The target was a glyoxalase/bleomycin resistance protein/dioxygenase from Acidobacteriaceae, with the sequence: MQLPFVHVELNTKDLEKTKAFYGELCGWEFNDATTEMGPYTTFLQGTLPSGGITTILDAPSPWLPYIGVEDIQAATDKAASLGANVFLRGHEVANVGWLSLLFDPNGTMVGLFQPVKM

The starting design was a 68-residue minibinder: SSSSLLAAMMAVLMTANLSKDEMRQVLEVLKERFSDSSVERAVELLRKSYAAEHGDEEAEEIYREVFQ

This is the structural model for those sequences.
């Protein structure tokens, strides 16, 4: 079965400028929240993929996509066996799920995400 | 470029409350994969963030384990 992208995110040094650009280009509406891990702006809520924006660093980042998985440990182990360099494994985000962060064999960064079940 | 990649990596890592084992692994990857002055700054930021949650002594211990 094909696994989907479920979330995308980036960091920006200028949140309002970023919102203006994507709001005009894509029609996205933004929700500024504060999480246990700090400020987080969401967009495309309720769609796949959903989106998020952080402002923790004063520098732009590339988009970071997350692939949805059913079992974070098994998926991360498989990624490693395929040559990924895993730098965060199955990290729990309370009430949200578990994520892994890795570089694929060619050095491209991607995340894996397992949501909490209801 | 490598600084833009580091920014994406750091944006997530700075918001995660990393365990000791997670911090060690992150530092190992930074040491192995990146080799310029941006790595030194990234390591400094992570050490400070980790120390704020877990104390200076533990942060320094992990740093020594990875960078000897």

The site consisted mainly of the target's strands and neighbouring loops. Along the binder's first helix, L5, M9, V12 and L13 met a hydrophobic surface formed by target F87, L101, F103 and M109. Binder A7, A8, M10, M14 and T15 lay against the target loop spanning I56 to P62, and A11 against target N11. From the second helix, E22 hydrogen-bonded to target H91, while Q25 and R33 bonded to the backbone of target V86 and G107, respectively.

All structures and binding outcomes described here came from computation, and none was measured. Each mutant was built from and compared with the baseline, the best design up to that point, and its mutations were carried forward only if it did better.

The double mutant L5Y/A8Q underperformed the starting design in silico. Tyrosine kept the leucine's contacts with target F103 and M109 and added P62 and T108, while glutamine traded target P62 for S61, L64 and M109. Elsewhere, binder A7 left target S61, and binder R33 lost its hydrogen bond to target G107. The larger side chains may have reached new partners at the cost of unseating their neighbours, though their separate effects were not resolved.

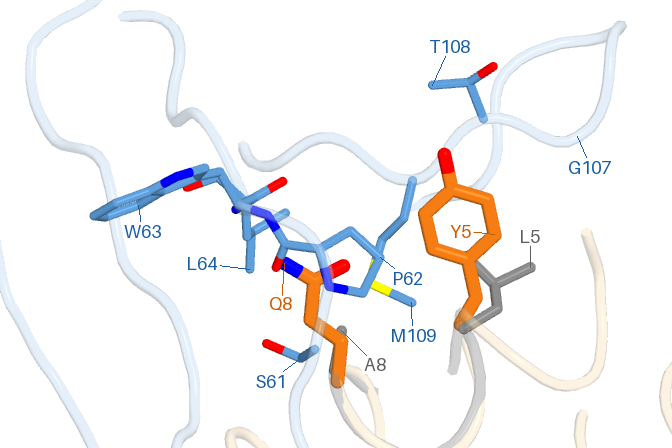
L5Y and A8Q near target S61, P62, L64 and M109, with old side chains in gray, new ones in orange and target residues in blue. Only one of the repeated predictions is pictured each time, with dashes for its possible hydrogen bonds; a bond that most other predictions lack is treated as absent in the text.

With E22I, in the second helix, predicted affinity fell sharply. The glutamate had rested against target L88 and hydrogen-bonded to target H91, a bond that an isoleucine side chain cannot make. The mutant could not be placed reliably on the target, so the importance of this polar pairing was an inference from the original contacts.

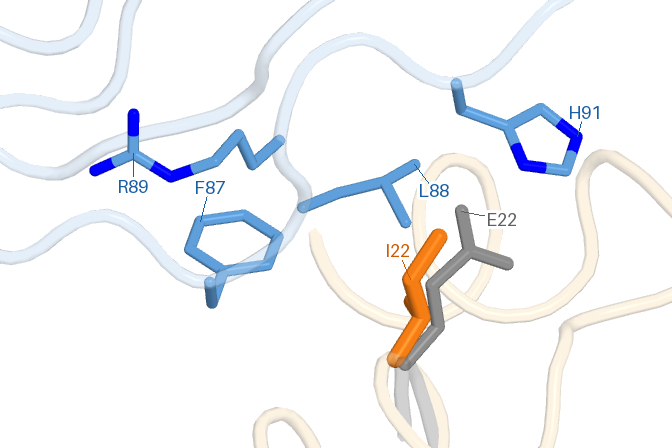
E22I laid onto the earlier design's pose, beside target L88 and H91.

S4I and L5F, introduced together early in the first helix, lowered predicted affinity. Binder S4 had only grazed target P60, S61 and P62, whereas L5 had sat against target F103 and M109. Added hydrophobic bulk brought no benefit here, and with the mutant's position uncertain, the contacts did not reveal why.

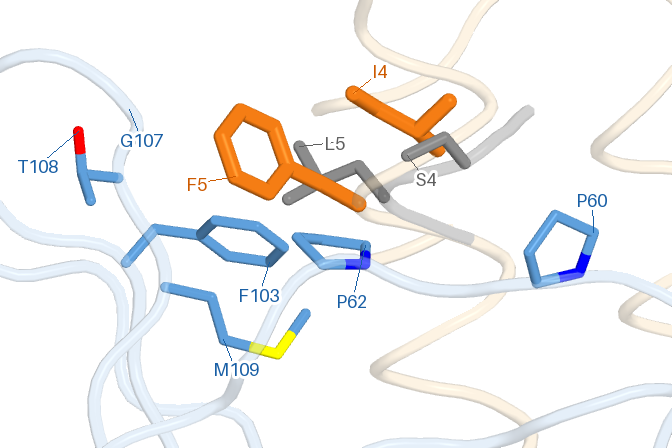
S4I and L5F near target P60, P62, F103 and M109.

The mutant carrying L13M and N17L underperformed by a wide margin in silico, and no dependable complex emerged. Binder L13 had contacted target F87, while N17, in the loop after the first helix, had scarcely reached target H91. Either the more flexible methionine or the loss of a polar loop residue could have been responsible.

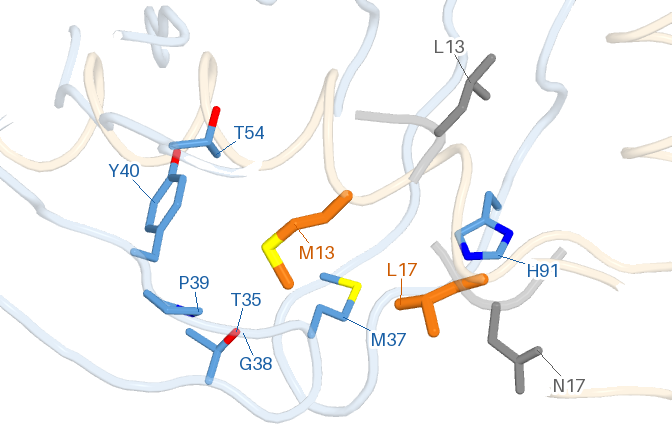
L13M and N17L laid onto the earlier design's pose, with target M37, Y40 and H91.

Predicted affinity also dropped steeply with Q25Y. In the second helix, the glutamine had lain against target F87 and hydrogen-bonded to the backbone of target V86. The mutant's binding mode was unresolved, but a rigid aromatic ring would probably struggle to put its hydroxyl where the flexible glutamine had put its amide.

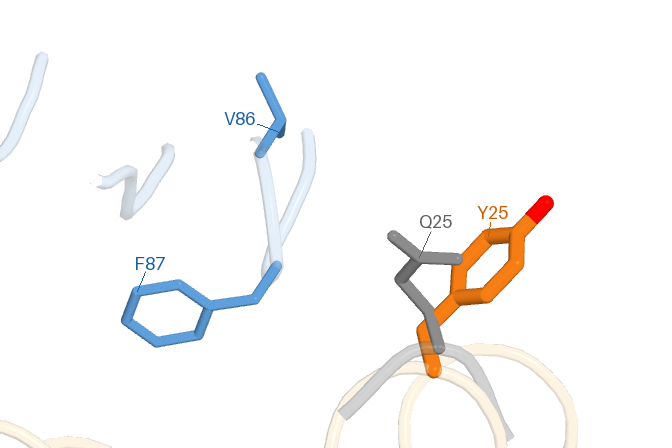
Q25Y beside target V86 and F87.

Combining A8E with L18M produced a large fall in predicted affinity and an unreliable model of the complex. Binder A8 had sat against target P62, and the loop residue L18 had made only glancing contact with target L88. Burying a carboxylate in place of a methyl group could be costly, although the methionine's share was unknown.

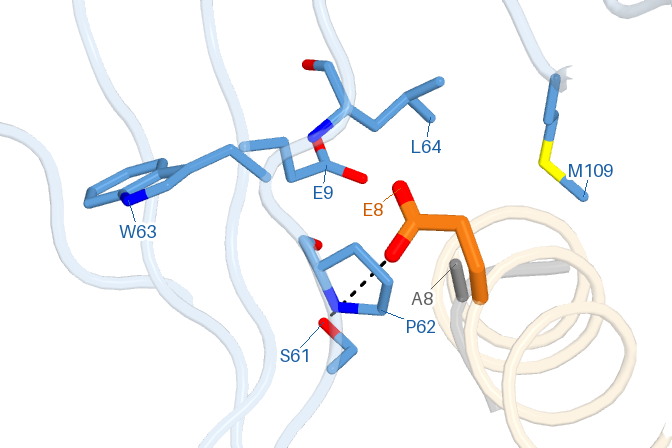
A8E among target E9, P62, L64 and M109.

L5A underperformed in silico. Shortening the leucine removed most of the side chain that had reached target F103 and M109. No trustworthy placement was obtained, but the result suggested that a methyl group was too small to engage this part of the target.

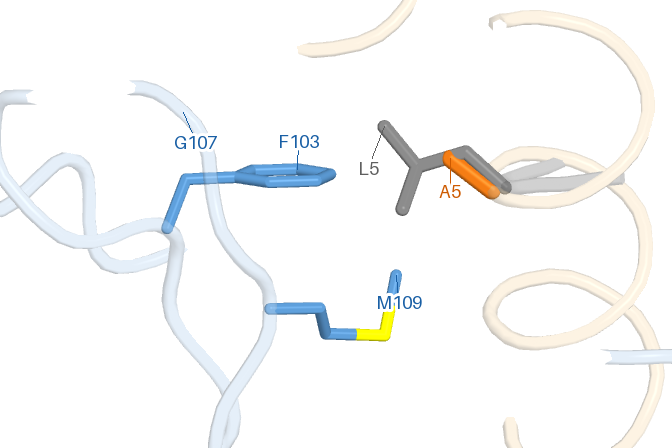
L5A facing target F103, G107 and M109.

Near the end of the second helix, R33I reduced predicted affinity. Arginine had offered both a long aliphatic stem against target F103 and a hydrogen bond to the backbone of target G107. Isoleucine lacks that reach and polar tip, a plausible explanation that the mutant's uncertain pose could not confirm.

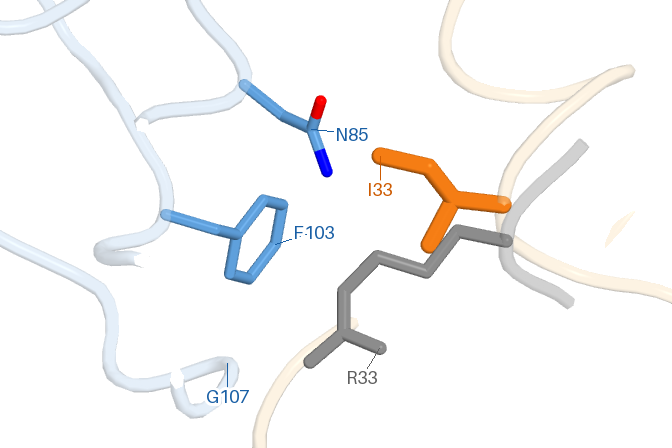
R33I near target N85, F103 and G107.

The M10I mutant likewise underperformed in silico, without settling convincingly on the target. Methionine had extended from the first helix to target L57. Isoleucine is also hydrophobic, but it is shorter and branches next to the backbone, so it may have suited both the contact and the helix less well.

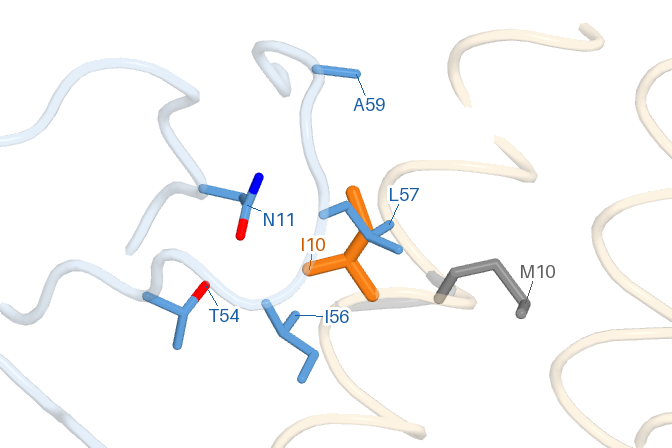
M10I laid onto the earlier design's pose, near target I56 and L57.

Predicted affinity fell with A8K, a single mutation at a position previously changed only in pairs. A long, charged side chain replaced the methyl group against target P62. The new contacts could not be established, but the result, like those of the glutamine and glutamate mutants, was consistent with a preference for a small nonpolar residue.

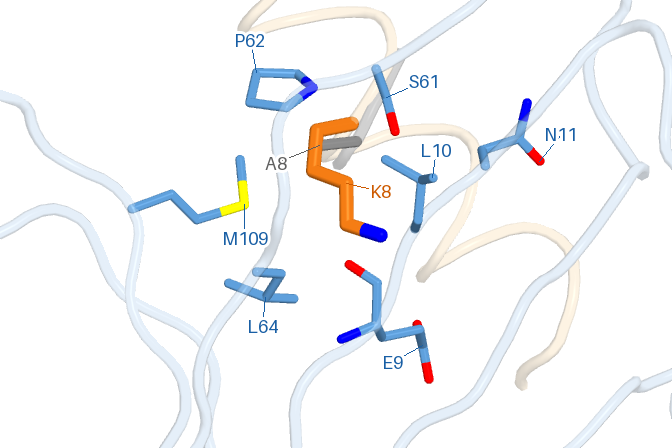
A8K among target E9, S61, P62 and L64.

S4M paired with V29Y underperformed in silico. Methionine only brushed target P62, while tyrosine, in the second helix, retained the valine's contacts with target N85 and F87 and added F103. Binder N17 and L18 gained contacts with target M37 and L88, respectively. However, binder L5 parted from target M109, binder A7 left target S61, and binder Q25 lost its hydrogen bond to target V86. The binder appeared to have shifted, giving up interactions that the new ones did not repay.

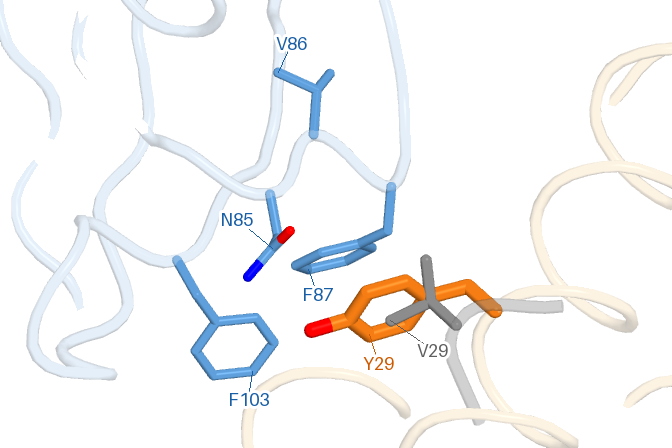
V29Y beside target N85, F87 and F103.

For A8T/M9G, predicted affinity declined and the binding geometry was indeterminate. Threonine put a branched, polar group where alanine had met target P62, and glycine removed a side chain that had spanned target F87, F103 and M109. Both residues also favour helices less than those they replaced, so either could have contributed.

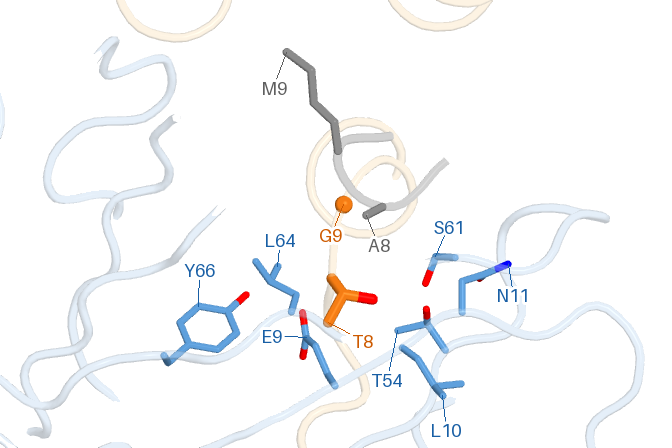
A8T and M9G laid onto the earlier design's pose, near target S61, L64 and Y66.

L13F with R33K underperformed severely in silico, yielding no credible complex. Phenylalanine may have crowded target F87, the leucine's partner. Lysine preserved the positive charge but may not have reproduced the arginine's contact with target F103 and its bond to G107. The two effects could not be separated.

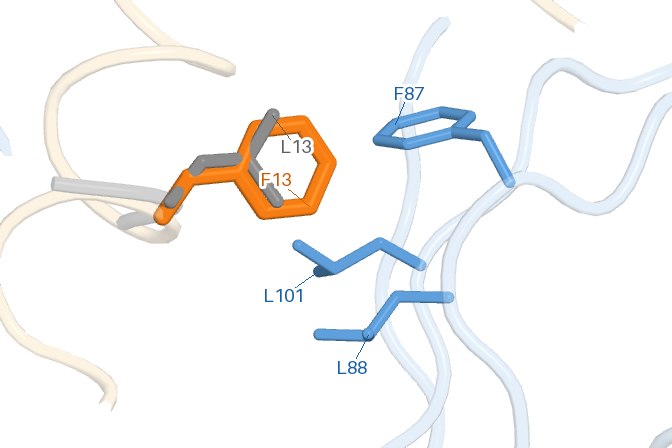
L13F near target F87, L88 and L101.

On its own, S4E lowered predicted affinity. The serine had only skimmed the target loop from P60 to P62, and the mutant could not be positioned with confidence, so the contacts did not explain the loss.

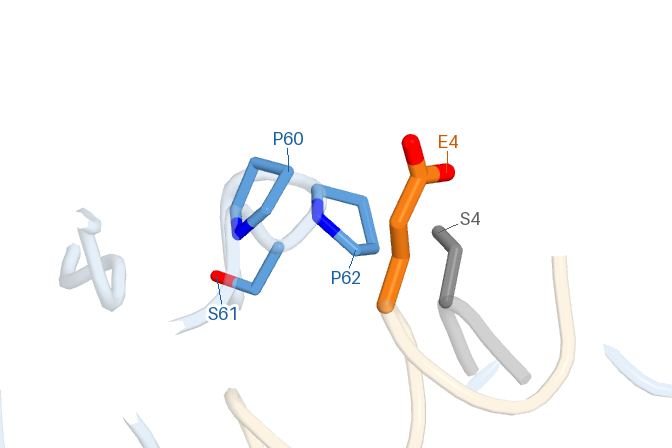
S4E beside target P60, S61 and P62.

A steep decline in predicted affinity followed V12F/E22K. The first mutation placed a large ring where valine had met target L101, and the second reversed the charge of the residue bonded to target H91. No reliable pose distinguished their effects, although the outcome agreed with that of E22I, which had also removed the carboxylate. The starting design remained the baseline.

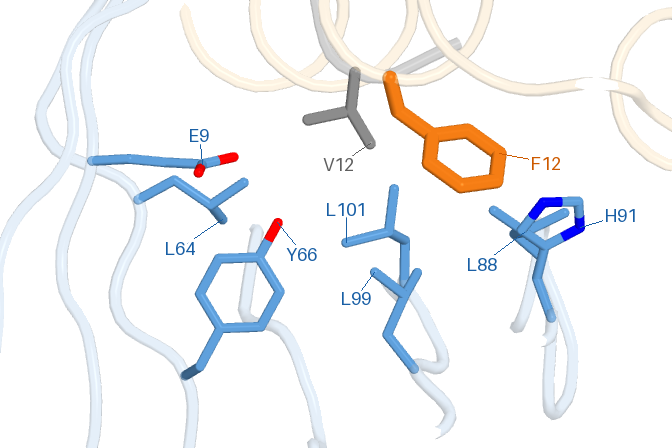
V12F laid onto the earlier design's pose, among target L64, Y66, L99 and L101.

With T15R, predicted affinity rose sharply. At the end of the first helix, threonine had contacted only target I56. Arginine kept that contact, extended to target M37, Y40 and T54, and formed a salt bridge with target E9, while binder A8 gained a contact with target M109. The long side chain apparently filled space that threonine could not reach, laying its stem along largely nonpolar groups and bringing its charge to an acidic partner. This mutant became the baseline.

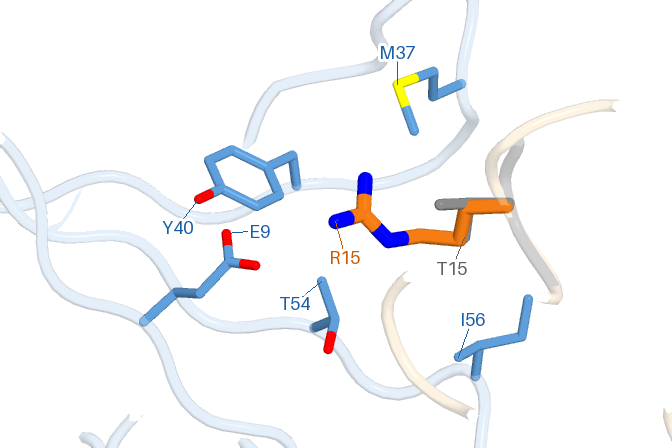
T15R among target E9, M37, Y40, T54 and I56.

Adding L5Q to the new baseline left predicted affinity essentially unchanged. Glutamine exchanged the leucine's contact with target F103 for a hydrogen bond to the backbone of target G107, and binder S4 settled against target P62. Binder M9 lost target F103, and binder R15 lost its salt bridge to target E9. Gains and losses seemed to balance, suggesting that a polar residue of similar size could serve at position 5. L5Q was not carried forward.

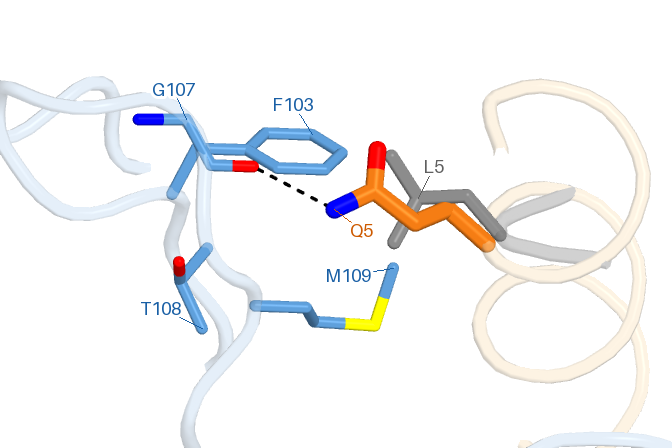
L5Q near target F103, G107 and M109.

M14L and A16L together outperformed the T15R baseline in silico. Neither position changed partners: binder L14 still met target I56, and L16, at the start of the loop, still met target H91. The leucines may have fitted those surfaces more closely, but the contacts did not explain the gain or assign it to either mutation. The salt bridge between binder R15 and target E9 was absent, suggesting that the arginine's value did not rest on that interaction alone. Both mutations entered the baseline.

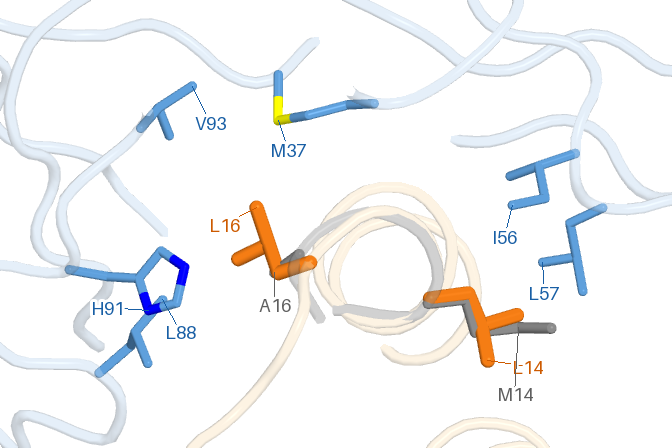
M14L and A16L near target I56, L57 and H91.

When A11M and L13Q were added to this baseline, predicted affinity fell heavily and the complex could no longer be modelled dependably. Methionine required more room where alanine had met target N11, and glutamine put a polar amide in place of the leucine against target F87. Either could have disturbed the first helix's fit, and neither was retained.

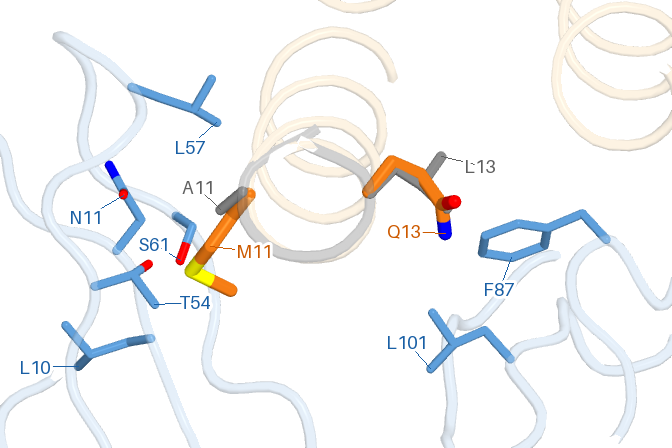
A11M and L13Q with target N11, L57 and F87.

The best design overall therefore carried M14L, T15R and A16L. It far outperformed the starting design in silico, and its interface was predicted with confidence. Its sequence was: SSSSLLAAMMAVLLRLNLSKDEMRQVLEVLKERFSDSSVERAVELLRKSYAAEHGDEEAEEIYREVFQ

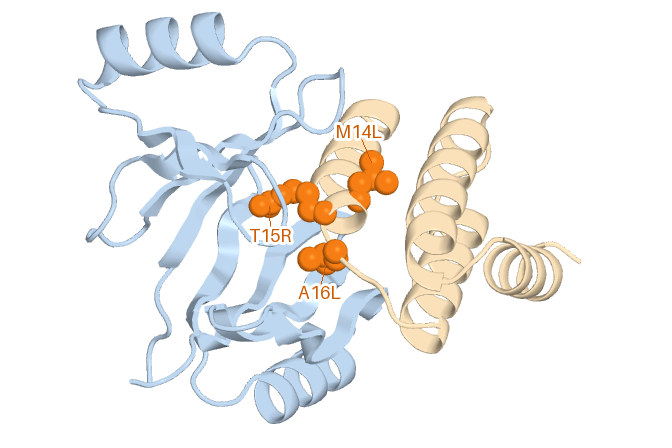
The whole final complex, with the target in pale blue, the binder in pale orange and side chains that differ from the start as orange spheres.

Taken together, the predictions favoured a first helix that covered the target's hydrophobic surface with moderately sized side chains, with binder M9, V12 and L13 meeting target F87, L101, F103 and M109. Every mutant altering these positions underperformed, though always with a second mutation present. Binder position 5 accepted leucine or glutamine but not alanine, position 8 did best as alanine, and position 10 preferred methionine to isoleucine. The clearest gain came from arginine at position 15, reaching target M37, Y40, T54 and I56, and the flanking leucines at 14 and 16 helped as a pair.

On the second helix, the predictions favoured residues combining surface contact with a polar tip: E22 at target L88 and H91, Q25 at target V86 and F87, and R33 at target F103, although the final model lacked its bond to G107. They disfavoured swapping these for hydrophobic or aromatic residues, placing long charged side chains at position 8, and replacing S4 with glutamate. No mutant that introduced an aromatic ring improved predicted affinity, even where the ring reached additional target residues.